# Reviewing a nanobody against Doc toxin

A histidine stands out among the glutamates and aliphatic side chains of this largely helical site on Doc toxin, the bacterial death on curing protein. All structures and binding effects described here are computed, and none was measured in a laboratory.

Target sequence: MKVIYTEQSLDSLEESLHFLIEEQELPLEKVLAIKTQLLDRADSLVTYSKTGQIEEYLEHLDKEHRRLIEGYFKIIYRIEGELIYITDFFDTRQNPEKMKG

Starting nanobody: ELQLVESGGGLVQAGGSLTVSCAASGFTIKNYMMHWSRQAPGKERELVATIISERVIYYADTVKGRFTISRDNAKNTLYLQMNSLKPEDTAMYYCARSTLLRLTRPYWGQGTQVTVSG

Folding the sequences together gives this model.
């Protein structure tokens, strides 16, 4: 199994990390720790690919999107053969309609 | 397409001031770490200043107190105000973007030449 970060997921994460710095005024050290925790959790899918539950909000896409929960974030992914596509890092404090598959 | 275009370089007398600009396109500078770096002839590129947010700004010791990094998010433009210029500030000045995800892989502009005489 191999984890692939989509450009969409990385853009979403970057935007969220900047939001934590600018709007929630978290210290940079804390934000970098959150980044590391999220990336480590997503990388663990190489071993535990089916650990995440089906993400109900993305069922209309009919791709069996799954989620992991890490802090306030959902890590959204789908499995395609031996590839695991990370499609979003979603801050659950946002409108769920912004979630991306 | 992602682009960084520096401008505003030129010849200036020692003790003078100059502002260089970096127009960004293809991304929103507010959402990224933005940097100024410089490279003098025969030397390695050195970091001059970094802006992460309006509250989180870093300067190299060699320029602290003389240079000011800023940005205009509405114009998507990064600035470096350089005061009390010295001949050792002579260099090609580069705008750069990096991410919180990958701190060590900046995207570089083409550079603008600053020459300090006297």
């Amino acid at each position: 199994m191999k984890v692939i970060y989509t450009e969409q997921s990385l853009d979403s994460l970057e935007e969220s990390l900047h939001f934590l710095i600018e709007e929630q005024e978290l210290p940079l050290e804390k934000v970098l720790a959150i980044k590391t925790q999220l990336l480590d959790r997503a990388d663990s899918l190489v071993t535990y690919s089916k650990t995440g539950q089906i993400e109900e909000y993305l069922e209309h896409l009919d791709k069996e999107h799954r989620r992991l929960i890490e802090g306030y974030f959902k890590i959204i992914y789908r499995i395609e053969g031996e590839l695991i596509y990370i499609t979003d890092f979603f801050d659950t404090r946002q409108n769920p309609e912004k979630m991306k598959g | 397409e992602l682009q960084l275009v520096e401008s505003g370089g030129g010849l200036v007398q020692a003790g003078g001031s100059l502002t260089v600009s970096c127009a960004a396109s293809g991304f929103t500078i507010k959402n990224y770490m933005m940097h100024w770096s410089r490279q003098a002839p025969g030397k390695e590129r050195e970091l001059v200043a970094t802006i992460i947010s309006e509250r989180v700004i870093y300067y190299a010791d060699t320029v602290k107190g003389r240079f000011t990094i800023s940005r205009d998010n509405a114009k998507n433009t990064l600035y470096l105000q350089m005061n009390s210029l010295k001949p050792e500030d002579t260099a090609m000045y580069y705008c750069a973007r990096s991410t919180l995800l990958r701190l060590t892989r900046p995207y570089w502009g083409q550079g603008t030449q600053v020459t300090v005489s006297g």

Numbering is sequential along each chain, with no antibody scheme applied. At the start, that histidine, target His18, meets the binder's CDR1 and CDR3 loops. CDR2 lies against the target between Ile21 and Leu28, and binder framework residue Arg71 forms a salt bridge with target Glu22. Each mutant is made from the running best binder and compared with it.

## 1. p.Tyr32His

The CDR1 swap p.Tyr32His underperforms in silico. Tyr32 rests against target Glu14 and has a backbone hydrogen bond with target His18. The mutant cannot be placed reliably, so its contacts do not explain the loss. The starting design remains the running best.

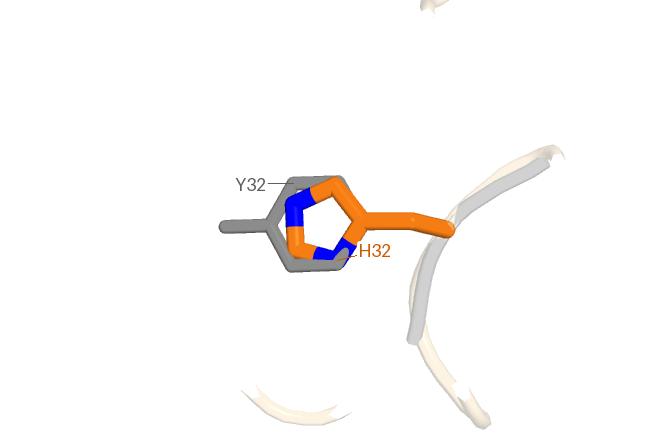
Close-up of p.Tyr32His with the old binder overlaid on the new pose, old side chain gray and new orange; target residues, otherwise blue, are too distant to appear. In every panel, a dashed line is a polar contact in that particular model; the text counts only contacts that most of the models share.

## 2. p.Arg55Lys and p.Leu100Asp

Together, p.Arg55Lys in CDR2 and p.Leu100Asp in CDR3 are predicted to diminish binding. Arg55 hydrogen-bonds to the backbone of target Ile21, while Leu100 nestles against target Leu17, His18 and Ile21. The new pose is uncertain. A carboxylate would plausibly suit that greasy patch poorly, but this mutant cannot separate the swaps, and both are dropped.

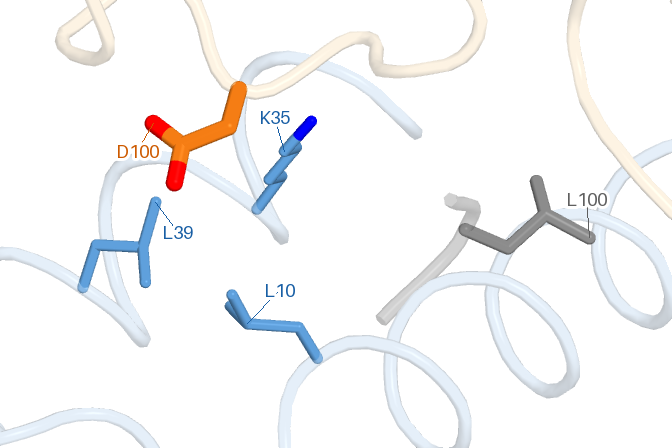
The p.Leu100Asp swap, old binder overlaid on the new pose, with target Leu10, Lys35 and Leu39.

## 3. p.Thr99Tyr

With p.Thr99Tyr in CDR3, the design underperforms in silico. Thr99 lies against target Glu14, and the tyrosine version has no dependable pose. A large ring may be hard to accommodate there, and threonine stays.

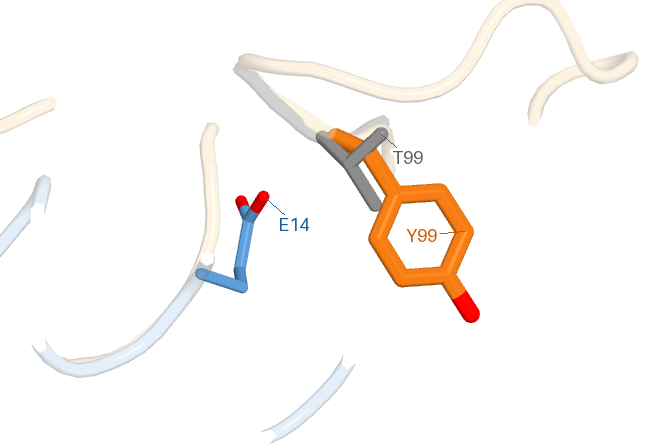
The p.Thr99Tyr swap beside target Glu14.

## 4. p.Leu101Phe

Another CDR3 swap, p.Leu101Phe, is predicted to diminish binding and is set aside. Leu101 contacts target Leu10, Leu13 and Lys35, with a backbone hydrogen bond to target Glu14. Phenylalanine is also hydrophobic, yet its placement is uncertain, suggesting that size and shape matter here too.

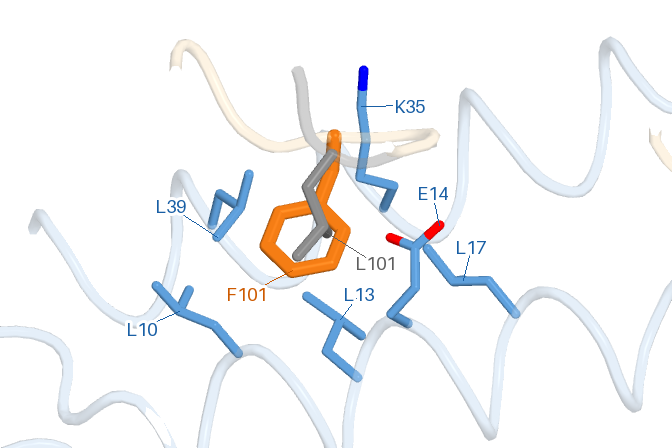
The p.Leu101Phe swap among target Leu10, Leu13, Glu14, Leu17, Lys35 and Leu39.

## 5. p.Leu101Lys

The p.Leu101Lys mutant underperforms in silico. No trustworthy arrangement replaces leucine's packing. In the original pose, lysine would bring a positive charge next to target Leu10, Leu13 and the like-charged Lys35, a likely mismatch. The running best is unchanged.

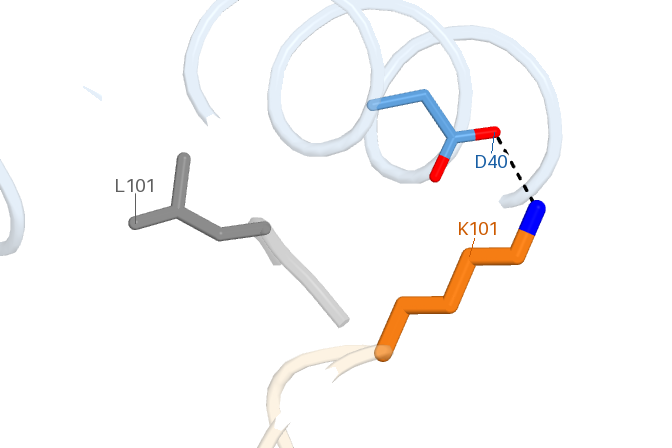
The p.Leu101Lys swap, old binder overlaid on the new pose, with target Asp40.

## 6. p.Ser53His

In CDR2, p.Ser53His is predicted to diminish binding. The small Ser53 sits against target Glu22, which also pairs with binder Arg71. An imidazole could crowd this spot, though the mutant's pose is too doubtful to show it. Serine is retained.

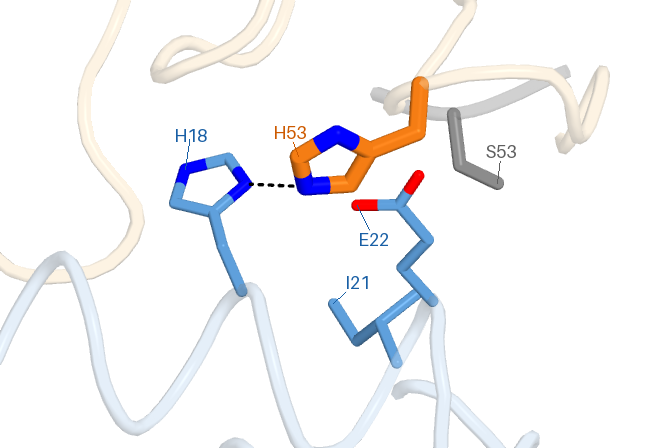
The p.Ser53His swap with target His18, Ile21 and Glu22.

## 7. p.Leu100Val

Shortened by p.Leu100Val, the CDR3 side chain underperforms in silico. Leucine spans target Leu17, His18 and Ile21, whereas the valine mutant finds no reliable fit. Valine keeps the nonpolar character but may lack the reach, and it is not adopted.

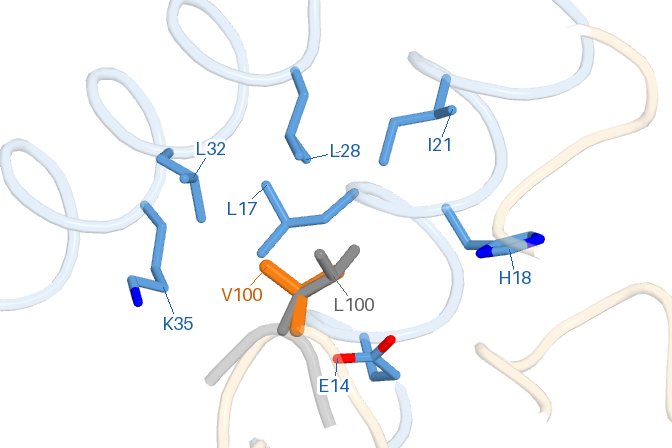
The p.Leu100Val swap with target residues including Glu14, Leu17, His18, Ile21 and Lys35.

## 8. p.Arg55Glu

The charge reversal p.Arg55Glu is predicted to diminish binding. Besides bonding to the backbone of target Ile21, Arg55 lies along target Glu25. The new contacts are unresolved, but repulsion from this acidic part of the target is a reasonable inference. Arginine stays.

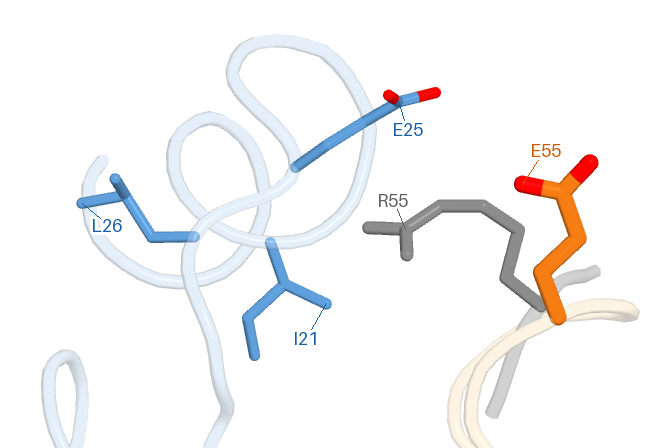
The p.Arg55Glu swap near target Ile21, Glu25 and Leu26.

## 9. p.Met33Val

The CDR1 swap p.Met33Val outperforms the running best in silico. Methionine and valine both only graze target His18, so direct contacts do not explain the gain. A shorter, less flexible side chain might help settle the surrounding loops. This mutant becomes the running best.

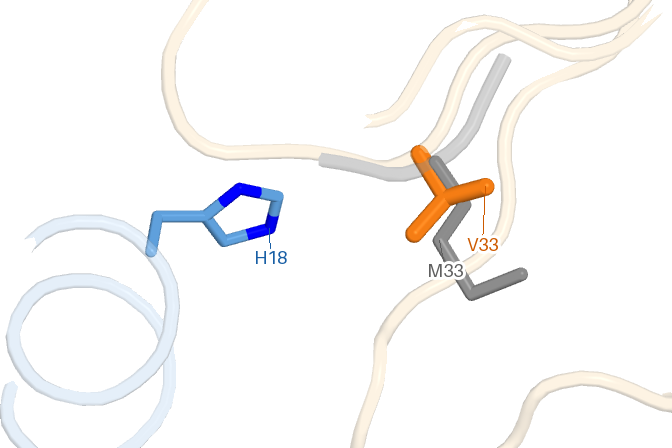
The p.Met33Val swap beside target His18.

## 10. p.Leu100Gly

In CDR3, p.Leu100Gly is predicted to diminish binding sharply and is discarded. Glycine removes the side chain that covers target Leu17, His18 and Ile21, and no credible pose emerges. Added flexibility may also unsettle this position's backbone hydrogen bonds with target Glu14 and Lys35.

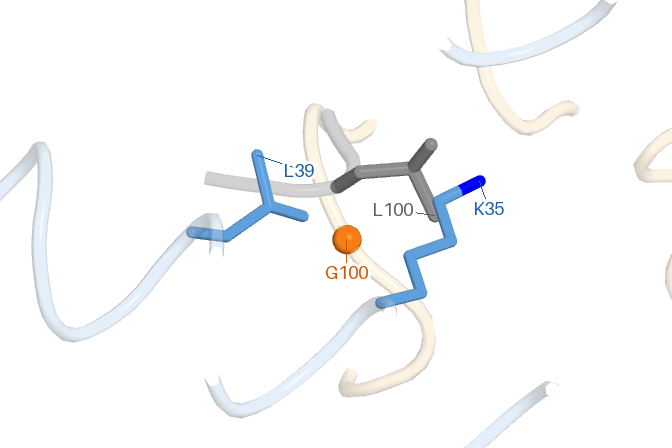
The p.Leu100Gly swap, old binder overlaid on the new pose, with target Lys35 and Leu39.

## 11. p.Arg55Lys

Alone, p.Arg55Lys leaves predicted binding about the same. In the running best, Arg55 hydrogen-bonds to the backbones of target Ile21 and Glu22 and leans on target Glu25. Lysine instead makes a salt bridge with that Glu25, apparently an even trade. Arginine is kept. The result points to Asp100 as the liability in mutant 2, although the background now includes Val33.

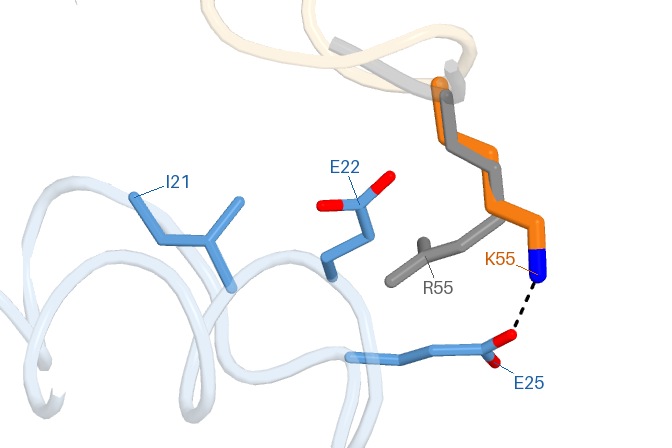
The p.Arg55Lys swap with target Ile21, Glu22 and Glu25.

## 12. p.Val33Gln and p.Tyr58Met

The mutant combining p.Val33Gln in CDR1 and p.Tyr58Met in CDR2 underperforms in silico by a wide margin. Beforehand, Val33 brushes target His18 and Tyr58 rests on target Leu28; afterward, neither position can be placed with confidence. A longer polar residue at 33, the lost ring at 58, or both could be responsible. Neither swap is kept.

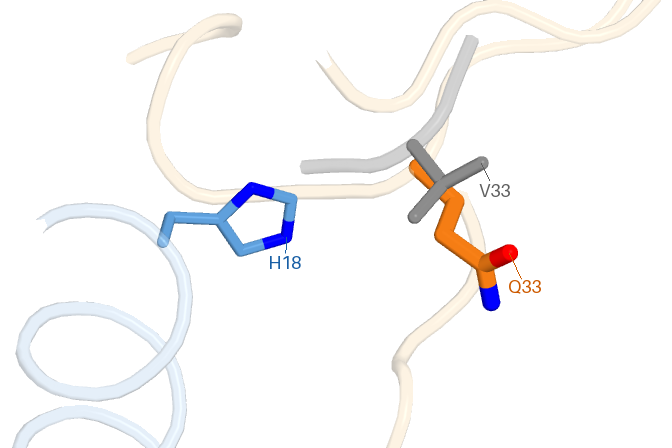
The p.Val33Gln swap beside target His18.

## 13. p.Ile52Pro

Introducing p.Ile52Pro into CDR2 is predicted to diminish binding. Ile52 makes a hydrophobic contact with target Leu28, while the mutant's placement is unclear. Proline restricts the backbone and lacks an amide hydrogen, so it may distort the loop. Isoleucine remains.

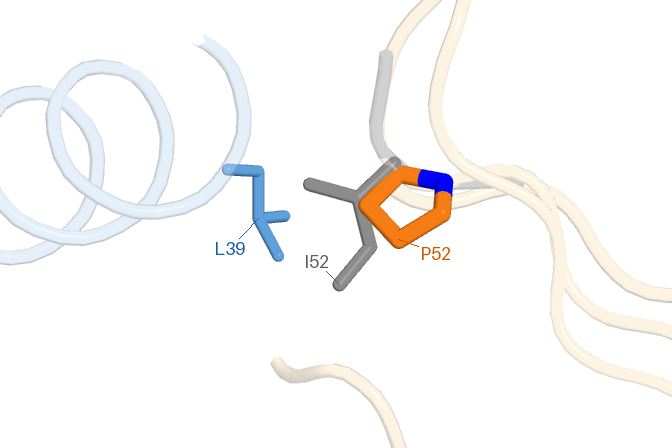
The p.Ile52Pro swap, old binder overlaid on the new pose, with target Leu39.

## 14. p.Pro106Phe

With p.Pro106Phe in CDR3, the design outperforms the running best in silico. Neither residue touches the target consistently, and elsewhere binder Tyr32 loses its packing against target Glu14. These contacts leave the gain unexplained, though an effect on CDR3 conformation is possible. Phe106 is carried forward with Val33.

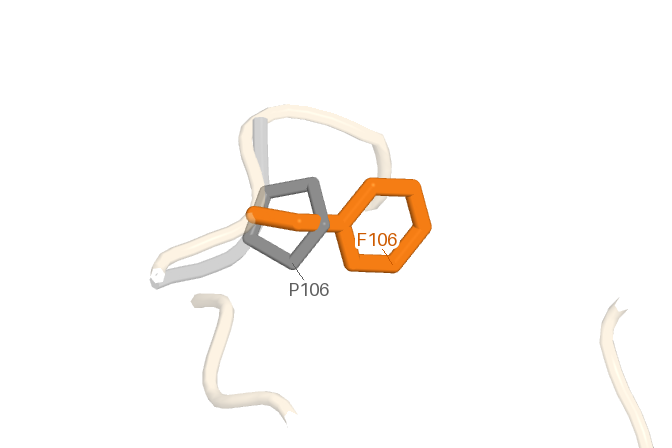
The p.Pro106Phe swap, with no target residue near enough to draw.

## 15. p.Asn31Ser and p.Leu100His

Pairing p.Asn31Ser in CDR1 with p.Leu100His in CDR3 is predicted to diminish binding greatly. Both original residues engage target His18, Asn31 through a backbone hydrogen bond and Leu100 through packing. The mutant has no convincing pose. Losing leucine would fit the earlier results at 100, but the serine's share is unknown. Both swaps are dropped.

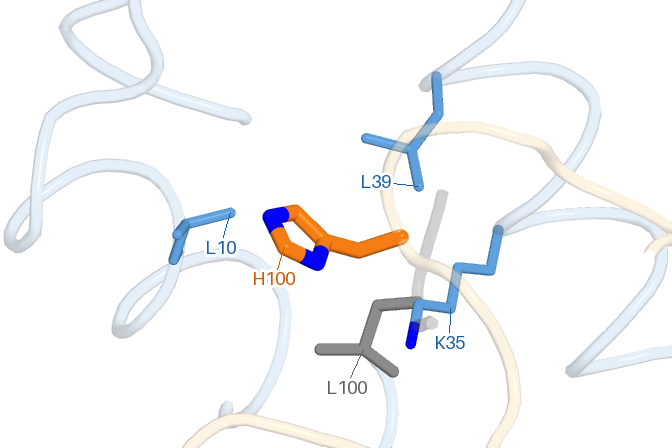
The p.Leu100His swap, old binder overlaid on the new pose, with target Leu10, Lys35 and Leu39.

## 16. p.Leu100Thr

The single swap p.Leu100Thr underperforms heavily in silico. Leucine's fit against target Leu17, His18 and Ile21 gives way to an uncertain pose. Threonine is shorter and carries a hydroxyl, so it probably offers too little nonpolar surface. Leucine stays.

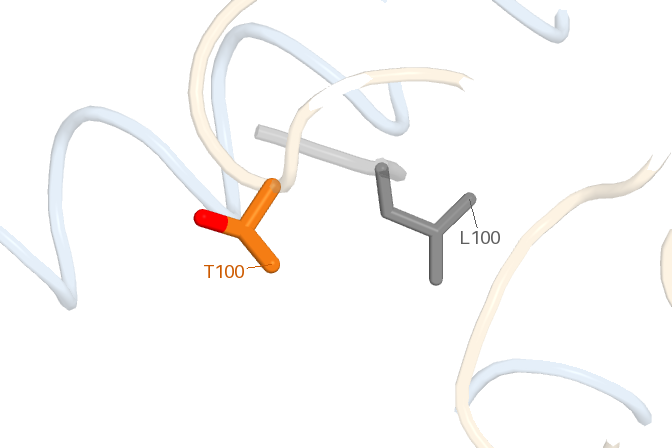
The p.Leu100Thr swap, old binder overlaid on the new pose, with no target residue in drawing range.

## 17. p.Tyr58Lys and p.Arg102Asn

Carrying p.Tyr58Lys in CDR2 and p.Arg102Asn in CDR3, this mutant roughly matches the running best in silico. Lys58 gives up tyrosine's contact with target Leu28, and position 102 has no lasting target contact before or after. The tyrosine's packing may be dispensable, unless Asn102 compensates indirectly. The pair is not carried forward.

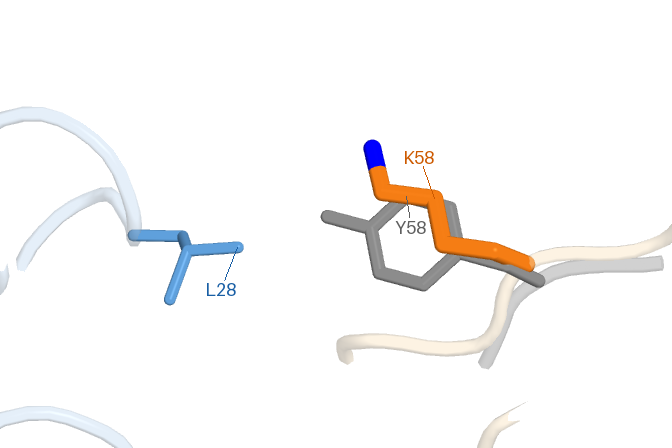
The p.Tyr58Lys swap with target Leu28.

## 18. p.Tyr32His and p.Glu54Ser

Together, p.Tyr32His in CDR1 and p.Glu54Ser in CDR2 are predicted to boost binding. Tyr32 by now only skims target Asp11, Glu14 and His18, and His32 skims the latter two. Glu54 has no persistent target contact, whereas Ser54 engages target Glu22 through backbone and side-chain hydrogen bonding.

Replacing an acid with a hydroxyl near a target glutamate is a plausible source of the gain, particularly as His32 alone underperforms in mutant 1. The background has since changed, however, and Ser54 is not tested alone, so the credit stays with the pair. Both enter the running best.

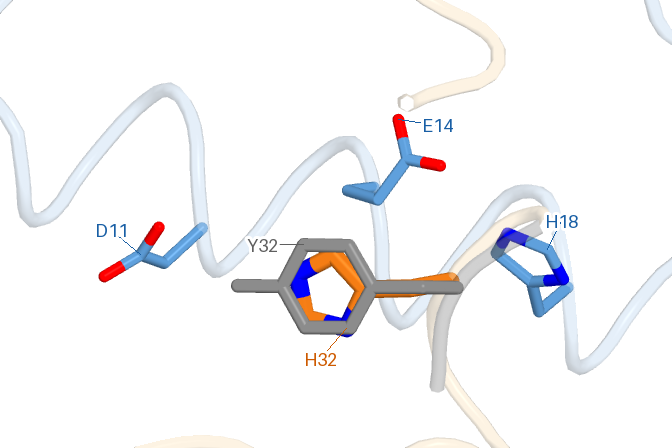
The p.Tyr32His swap with target Asp11, Glu14 and His18.

## 19. p.Leu101Ile

The CDR3 swap p.Leu101Ile outperforms the running best in silico and is kept. Isoleucine preserves the packing against target Leu10, Leu13 and Lys35 and the backbone hydrogen bond with target Glu14, and now presses against that glutamate too. Binder Leu103 also gains contact with target Leu32. Moving the branch nearer the backbone seems to seat the loop more snugly without adding bulk or charge.

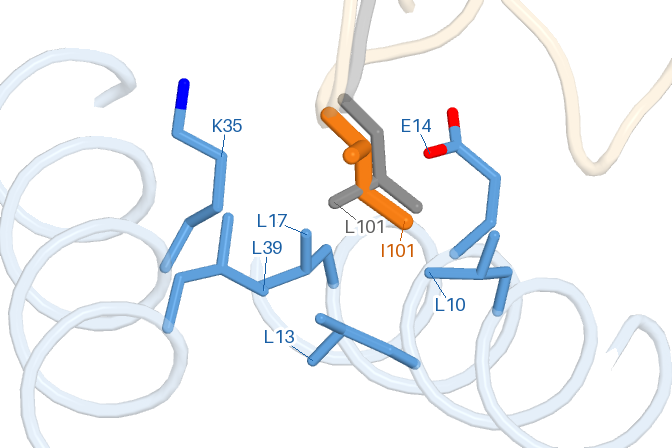
The p.Leu101Ile swap among target Leu10, Leu13, Glu14, Leu17, Lys35 and Leu39.

## The resulting design

Mutant 19 is the best of the series and far outperforms the start in silico, with a confidently modelled interface. It carries p.Tyr32His, p.Met33Val, p.Glu54Ser, p.Leu101Ile and p.Pro106Phe.

Final nanobody: ELQLVESGGGLVQAGGSLTVSCAASGFTIKNHVMHWSRQAPGKERELVATIISSRVIYYADTVKGRFTISRDNAKNTLYLQMNSLKPEDTAMYYCARSTLIRLTRFYWGQGTQVTVSG

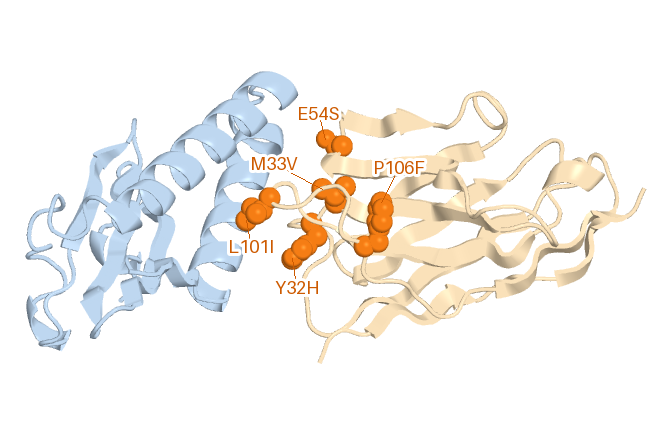
The whole final complex, target pale blue and binder pale orange, with side chains that differ from the start as orange spheres.

## What this target wants from a binder

The predictions favor an aliphatic core in CDR3. Binder Leu100 covers target Leu17, His18 and Ile21, and every mutant replacing it underperforms. At binder position 101, facing target Leu10, Leu13 and Lys35, isoleucine leads leucine. Both positions make backbone hydrogen bonds with target Glu14. Flanking them, binder Thr99 meets target Glu14 and binder Leu103 meets target Leu32.

Around target Glu22 and Glu25, the models favor hydrogen-bond donors and positive charge on the binder: arginine or lysine at 55, Ser54 (supported only alongside His32) and Arg71, which is never varied. Binder Asn31 contacts target Glu15 and His18. Binder Ile52 and Tyr58 cover target Leu28, though the tyrosine may be replaceable. Binder Val33 and Phe106 improve predicted binding with little or no direct contact.

The computed results advise against short or polar replacements at binder position 100, phenylalanine or lysine at 101, bulky rings at 53 and 99, proline at 52, an acid at 55, and Gln33 combined with Met58.